The target is a DUF4926 domain-containing protein from Verrucomicrobiota, possibly just one domain of it. Its site spans strands and loops, mixing hydrophobic and charged side chains.

Target sequence: MIEDLACVRLKRSIAPYPIPVGTTGAVVMVYDADPPGYEVEFFDNEGQTIQDPQTRQFTFTLMEEDLEVIP

Starting binder, a 123-residue nanobody: QVQLQESGGGLVQAGGSLRLSCTASGRTSSILIMGWFRQAPGKDREFVAAILLRSGATDNAGSVKGRFTISRDNAKNTVYLQMNSLKPEDTAVYYCAAFEGPNYNTVEDADYWGQGTQVTVSS

Computed backbone of the complex, before any changes:
């Protein structure tokens, strides 16, 4: 289980999300589910929030297996 | 179980400024995004601006980009809409909205609504 506000890295490409593998982000919400879901904000190389260009969403819903926790 | 209360509306001349406030109360820990919509007479309610509460990242409708700024004060559970360079076309009832999920750009996305505050821009 990943903690709220944890720093993470995307481990696998998730269609249709426009986030490259290896992109770093932060968990901004943990959903109360079994298994838990995670809302993640990702940052580009300039540190800016990556938004989906079509949906405009700031965050992406992911599972624990999609994420690597960064110390 | 979330209540939203808007304030700050009123009458202003074209070119003027107003700042709207929206305070959330109740079970606010589930709110991911807050935003503003508006409804002009005879038109559908339309997206104006949104803010991701945790990081402060924002999005604005194209028609208000560069003129309106959404911001937040998480300690007060409040978001603000600073409206500059107002035009008569900005005349509308402005509604605060709150979102428990990541989608925020349609009326159907909102989980909670305020009662609305009237903004009138005279020429």
């Amino acid at each position: 289980m990943i903690e709220d506000l944890a720093c993470v890295r995307l481990k696998r490409s998730i269609a249709p999300y426009p986030i490259p593998v290896g992109t770093t982000g932060a968990v901004v919400m943990v959903y109360d589910a079994d298994p838990p879901g995670y809302e993640v904000e990702f940052f580009d190389n300039e540190g800016q929030t990556i938004q989906d260009p079509q949906t405009r969403q700031f965050t992406f819903t992911l599972m624990e297996e999609d994420l690597e926790v960064i110390p | 179980q979330v209540q939203l209360q808007e304030s700050g509306g009123g009458l202003v001349q074209a070119g003027g400024s107003l700042r709207l406030s929206c305070t959330a109360s109740g079970r606010t820990s589930s709110i991911l995004i807050m935003g503003w919509f508006r409804q002009a007479p005879g038109k559908d309610r339309e997206f104006v601006a949104a803010i991701l509460l945790r990081s402060g990242a924002t999005d604005n409708a194209g028609s208000v980009k560069g003129r309106f700024t959404i911001s937040r004060d998480n300690a007060k559970n409040t978001v603000y809409l600073q409206m500059n360079s107002l035009k008569p076309e900005d005349t509308a009832v402005y509604y605060c909205a709150a979102f428990e999920g990541p989608n925020y750009n349609t009326v159907e996305d909102a989980d909670y609504w305020g009662q609305g505050t009237q903004v009138t821009v005279s020429s």

All structures and binding outcomes here are computed, and none comes from an experiment. Residues are numbered sequentially along each chain, not by an antibody scheme. Each mutant is made from, and compared with, the parent sequence, meaning the best design so far.

## Mutant 1

L52R replaces a CDR2 leucine lying against target E41, F58 and T59. D59S replaces an aspartate that salt-bridges target R56 and touches F58. Would this mutant outbind the parent sequence?

Prediction: Probably not; it falls far short, with no reliable pose. Lost packing, lost charge pairing or both could be responsible.

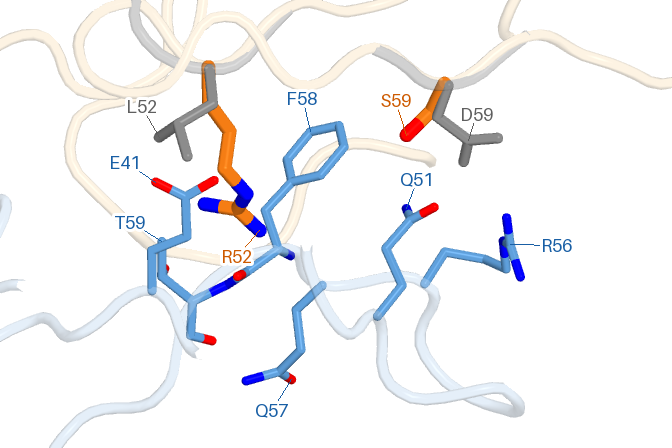
L52R and D59S overlaid on the parent pose, with old side chains gray, new ones orange and target residues, including E41, R56 and F58, blue. Dashes in these pictures mark polar contacts in a single prediction; the discussion ignores those that don't recur across predictions.

## Mutant 2

Binder S55 hydrogen-bonds to target E41. True or false: with S55N, the nanobody no longer binds as well.

Prediction: True, it binds far less well. Its placement is uncertain, but the longer amide may not fit where the small hydroxyl meets the carboxylate.

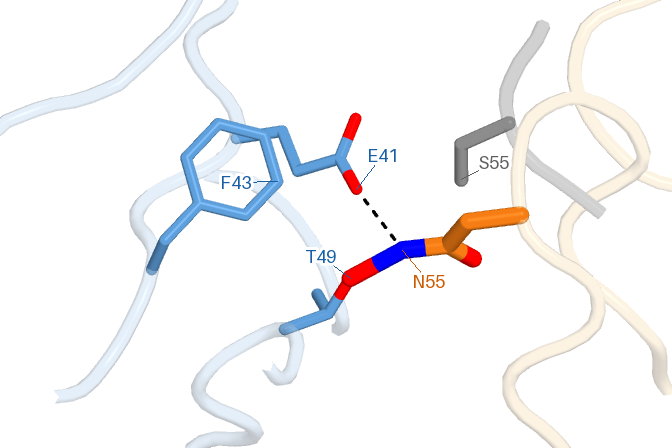
S55N with target E41, F43 and T49.

## Mutant 3

Consider A57H with D59M. Both original residues touch target F58, and the aspartate pairs with target R56. Do these swaps raise, lower or preserve binding?

Prediction: They lower it sharply, leaving no dependable pose. Methionine cannot form the salt bridge, and histidine may crowd the target's ring.

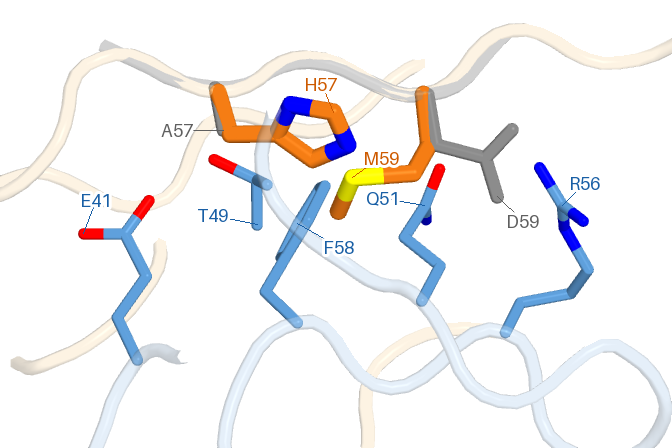
A57H and D59M on the parent pose, with target R56 and F58.

## Mutant 4

Binder L52 rests on target E41, F58 and T59, while E100 in CDR3 grazes target M29 and Y31. True or false: L52N with E100D changes binding very little.

Prediction: False; binding deteriorates greatly. The new contacts are unresolved, though polar asparagine is plausibly a poor substitute beside a phenyl ring.

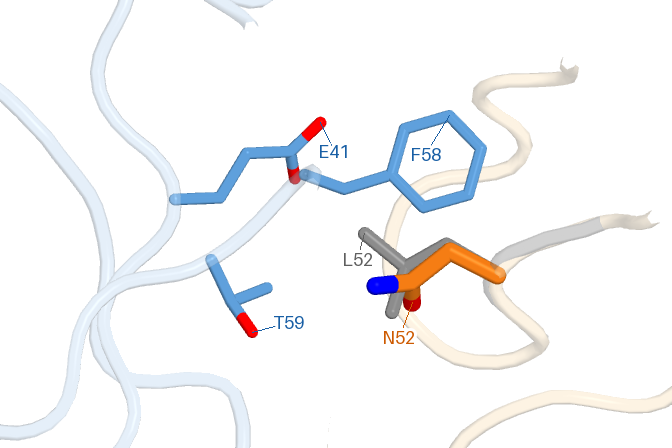
L52N on the parent pose, with target E41, F58 and T59.

## Mutant 5

Binder N103 only brushes target Q57. Is N103H a good or bad idea for binding?

Prediction: Neither, really; binding holds about steady. Histidine lies more fully against target Q57, to no apparent benefit, and the swap is not kept.

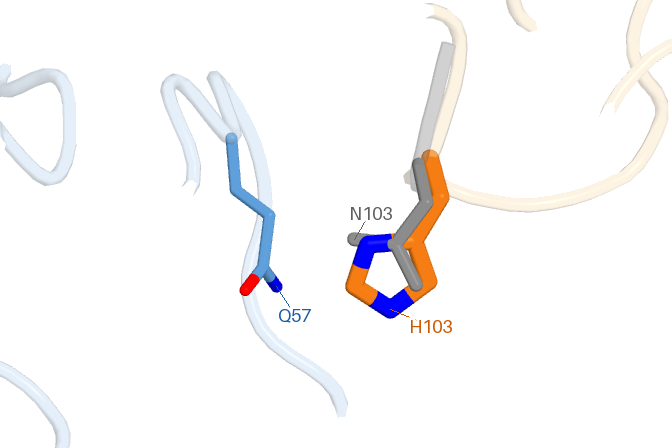
N103H with target Q57.

## Mutant 6

L52G removes the side chain contacting target E41, F58 and T59, and T58S trims one that skims target F58. Is affinity lost or gained?

Prediction: Much is lost, and no clear pose emerges. All three replacements of binder L52 fare badly, suggesting that its hydrophobic shape matters, although each comes with a second swap.

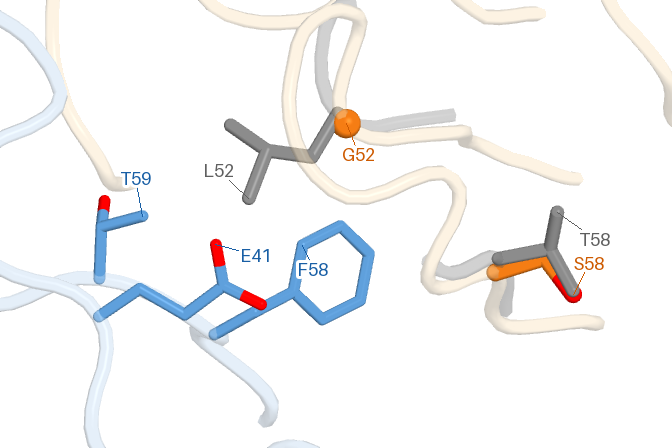
L52G and T58S with target E41, F58 and T59.

## Mutant 7

Binder R54 salt-bridges target D4, touches L5 and V28, and hydrogen-bonds to the V28 backbone. Binder N105 hydrogen-bonds to the backbone of target T55. Would R54I with N105S beat the parent sequence?

Prediction: Probably not; they are about even, so the parent stays. Isoleucine still contacts target L5 and V28, while serine makes no lasting contact. The lost polar bonds appear dispensable, perhaps because hydrophobic packing compensates.

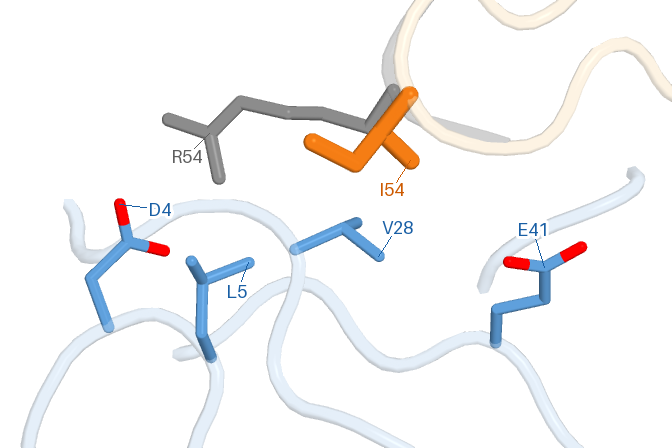
R54I with target D4, L5 and V28.

## Mutant 8

Binder S29 in CDR1 grazes target M29, and binder A57 sits against target F58. True or false: S29V with A57Y weakens binding.

Prediction: True, and severely. No pose is trustworthy, but a large ring at binder position 57 may again be too bulky.

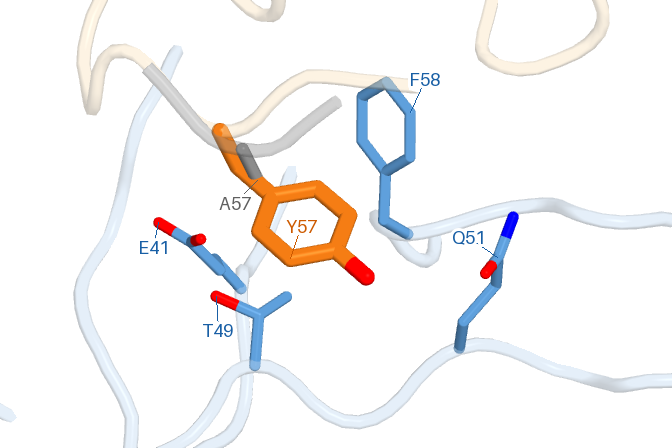
A57Y with target T49 and F58.

## Mutant 9

Consider D59Q with Y104M. Both original residues touch target R56 and F58. The aspartate supplies the salt bridge, and the tyrosine hydrogen-bonds to target Q51 and the R56 backbone. Is binding raised, lowered or preserved?

Prediction: It is greatly lowered, without a settled pose. Glutamine lacks the charge and methionine the ring and hydroxyl, so either could be at fault.

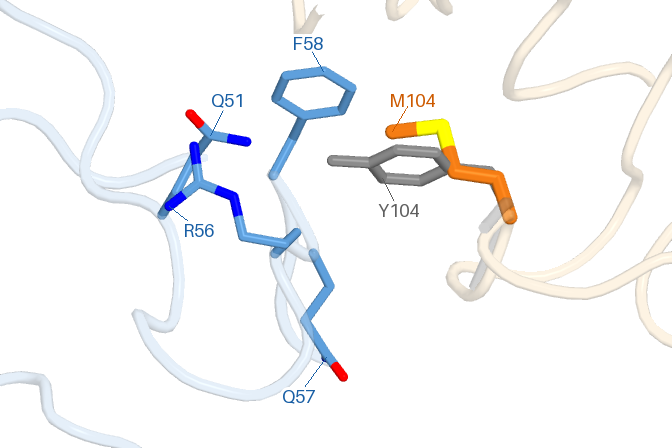
Y104M on the parent pose, with target Q51, R56 and F58.

## Mutant 10

Binder I31 lightly touches target M29, and binder L32 leans on target M29 and E39. True or false: I31L with L32F makes little difference.

Prediction: False; binding deteriorates, though less drastically than in the earlier losses. The geometry is uncertain, but phenylalanine may be too large for the leucine's place.

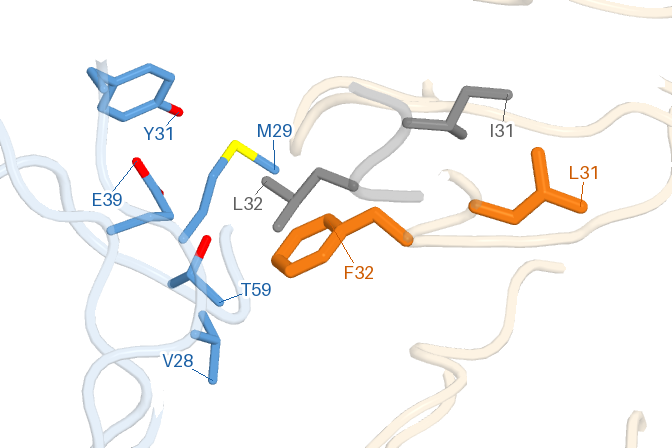
I31L and L32F with target M29 and E39.

## Mutant 11

Binder D59 pairs with target R56 and touches F58, while binder P102 meets target E39 and Q57. Is D59Y with P102L a good or bad idea?

Prediction: A bad one; binding drops steeply, and the pose is unresolved. Every mutant lacking binder D59 suffers, which implicates its charge, though losing proline could also loosen CDR3.

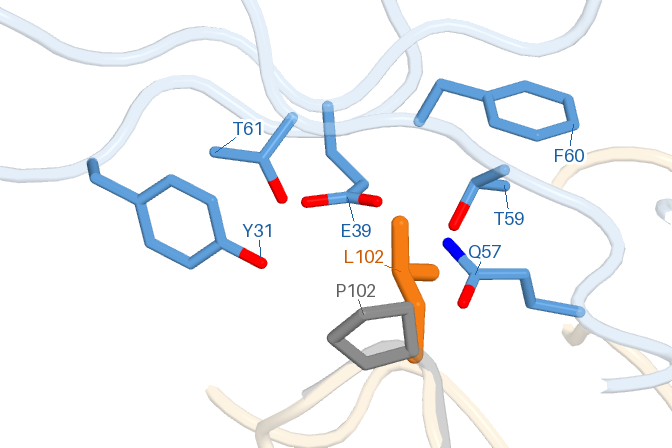
P102L on the parent pose, with target E39 and Q57.

## Mutant 12

Binder A50 just reaches target F58, and binder N105 bonds to the target T55 backbone. Does A50Y with N105H lose or gain affinity?

Prediction: It loses a great deal, with no credible pose. Since binder position 105 tolerates serine in mutant 7, added bulk at either position seems likelier to blame than a missing hydrogen bond.

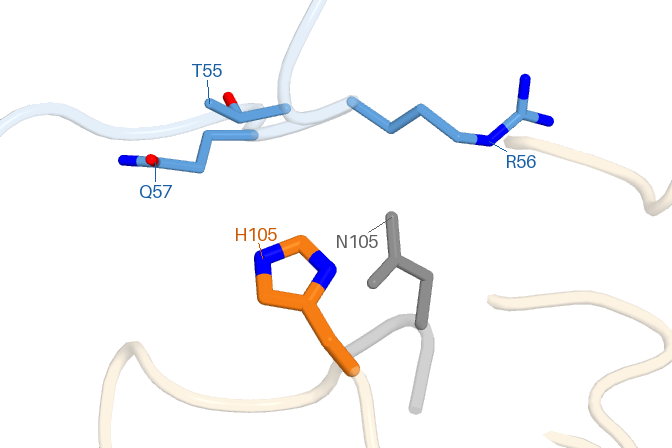
N105H with target T55, R56 and Q57.

## Mutant 13

A50L alone enlarges that alanine at the edge of target F58. Would it outbind the parent sequence?

Prediction: Probably not; it falls far behind. Its contacts cannot be assigned, but the leucine and tyrosine results together suggest room for only a small residue.

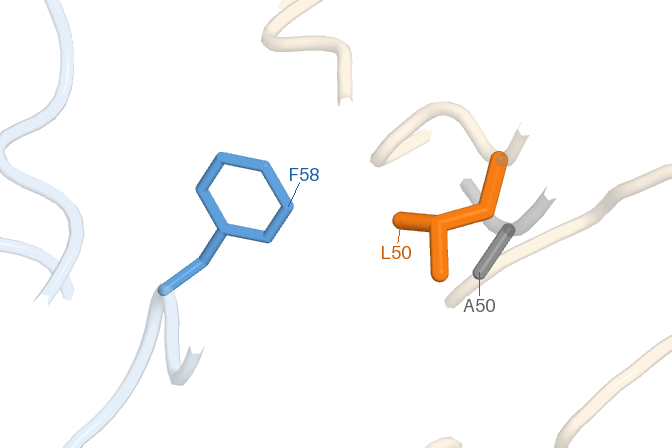
A50L with target F58.

## Mutant 14

Binder R54 engages target D4, L5 and V28, whereas binder T106 has no consistent target contact. True or false: with R54K and T106G, the nanobody binds less well.

Prediction: False; it binds far better and becomes the parent sequence. Lysine retains the salt bridge to target D4 and both the packing and backbone bond with V28. Glycine makes no stable contact. These contacts do not explain the gain; lysine might fit better, or glycine might relax CDR3.

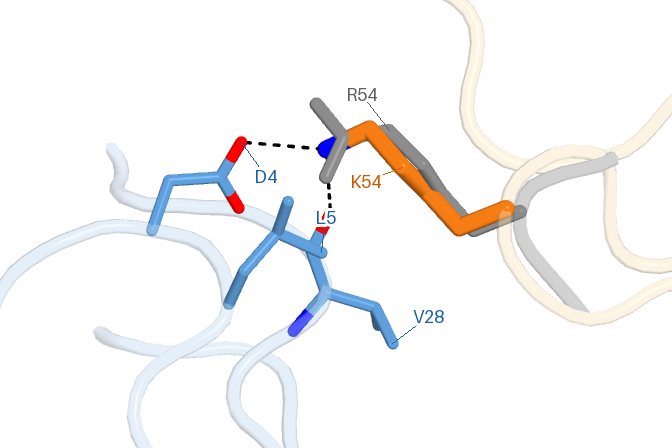
R54K with target D4, L5 and V28.

## Mutant 15

Consider A57P, replacing an alanine that now touches target T49 and F58. Does it raise, lower or preserve binding?

Prediction: It raises it, and the swap is carried forward. Proline keeps both neighbors, and binder K54 gains contact with target L5. This compact residue may stiffen CDR2 without the bulk of histidine or tyrosine.

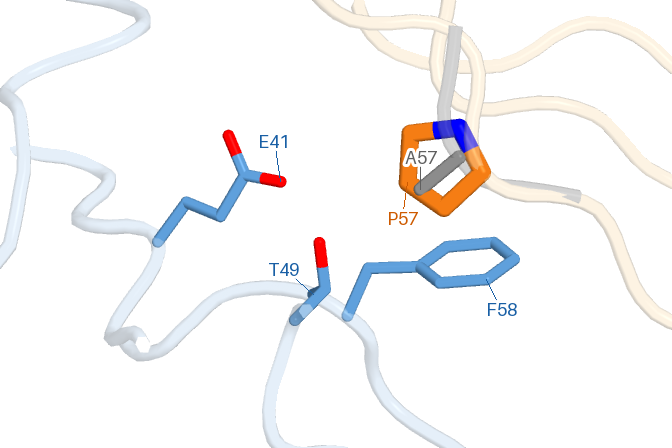
A57P with target E41, T49 and F58.

## Mutant 16

Binder E100 now hydrogen-bonds through its backbone to target Y31, and binder N103 brushes target Q57. True or false: E100K with N103H changes binding very little.

Prediction: False; binding improves, and both swaps stay. Their contacts are unchanged and offer no explanation. N103H alone is neutral in an earlier parent, hinting that lysine's charge suits this acidic target, but E100K is never tested separately.

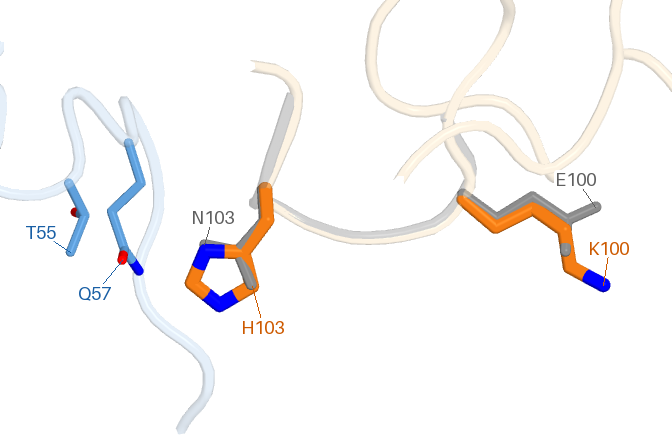
E100K and N103H with target T55 and Q57.

## What the target favors

The best design carries R54K, A57P, E100K, N103H and T106G. It has a confidently modelled interface and is predicted to bind far better than the starting nanobody.

Final sequence: QVQLQESGGGLVQAGGSLRLSCTASGRTSSILIMGWFRQAPGKDREFVAAILLKSGPTDNAGSVKGRFTISRDNAKNTVYLQMNSLKPEDTAVYYCAAFKGPHYNGVEDADYWGQGTQVTVSS

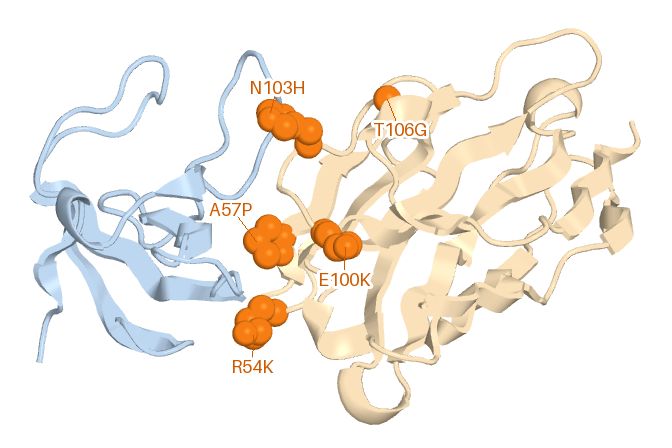
The final complex, with the target pale blue, the binder pale orange and side chains changed from the start as orange spheres.

The predictions favor surrounding target F58 with binder leucine 52, a compact proline at 57 and tyrosine 104, which also hydrogen-bonds to target Q51 and R56. Around that patch, they favor a small hydroxyl at binder 55 for target E41 and a negative charge at binder 59 for target R56. Binder L32 and P102 extend the packing to target M29 and E39.

Binder position 54 seems more tolerant, with the best design placing lysine against target D4. Many of these preferences rest on paired swaps and remain tentative. The predictions argue against enlarging binder A50 or S55, putting aromatic rings at 32 or 57, and giving up L52, D59 or Y104.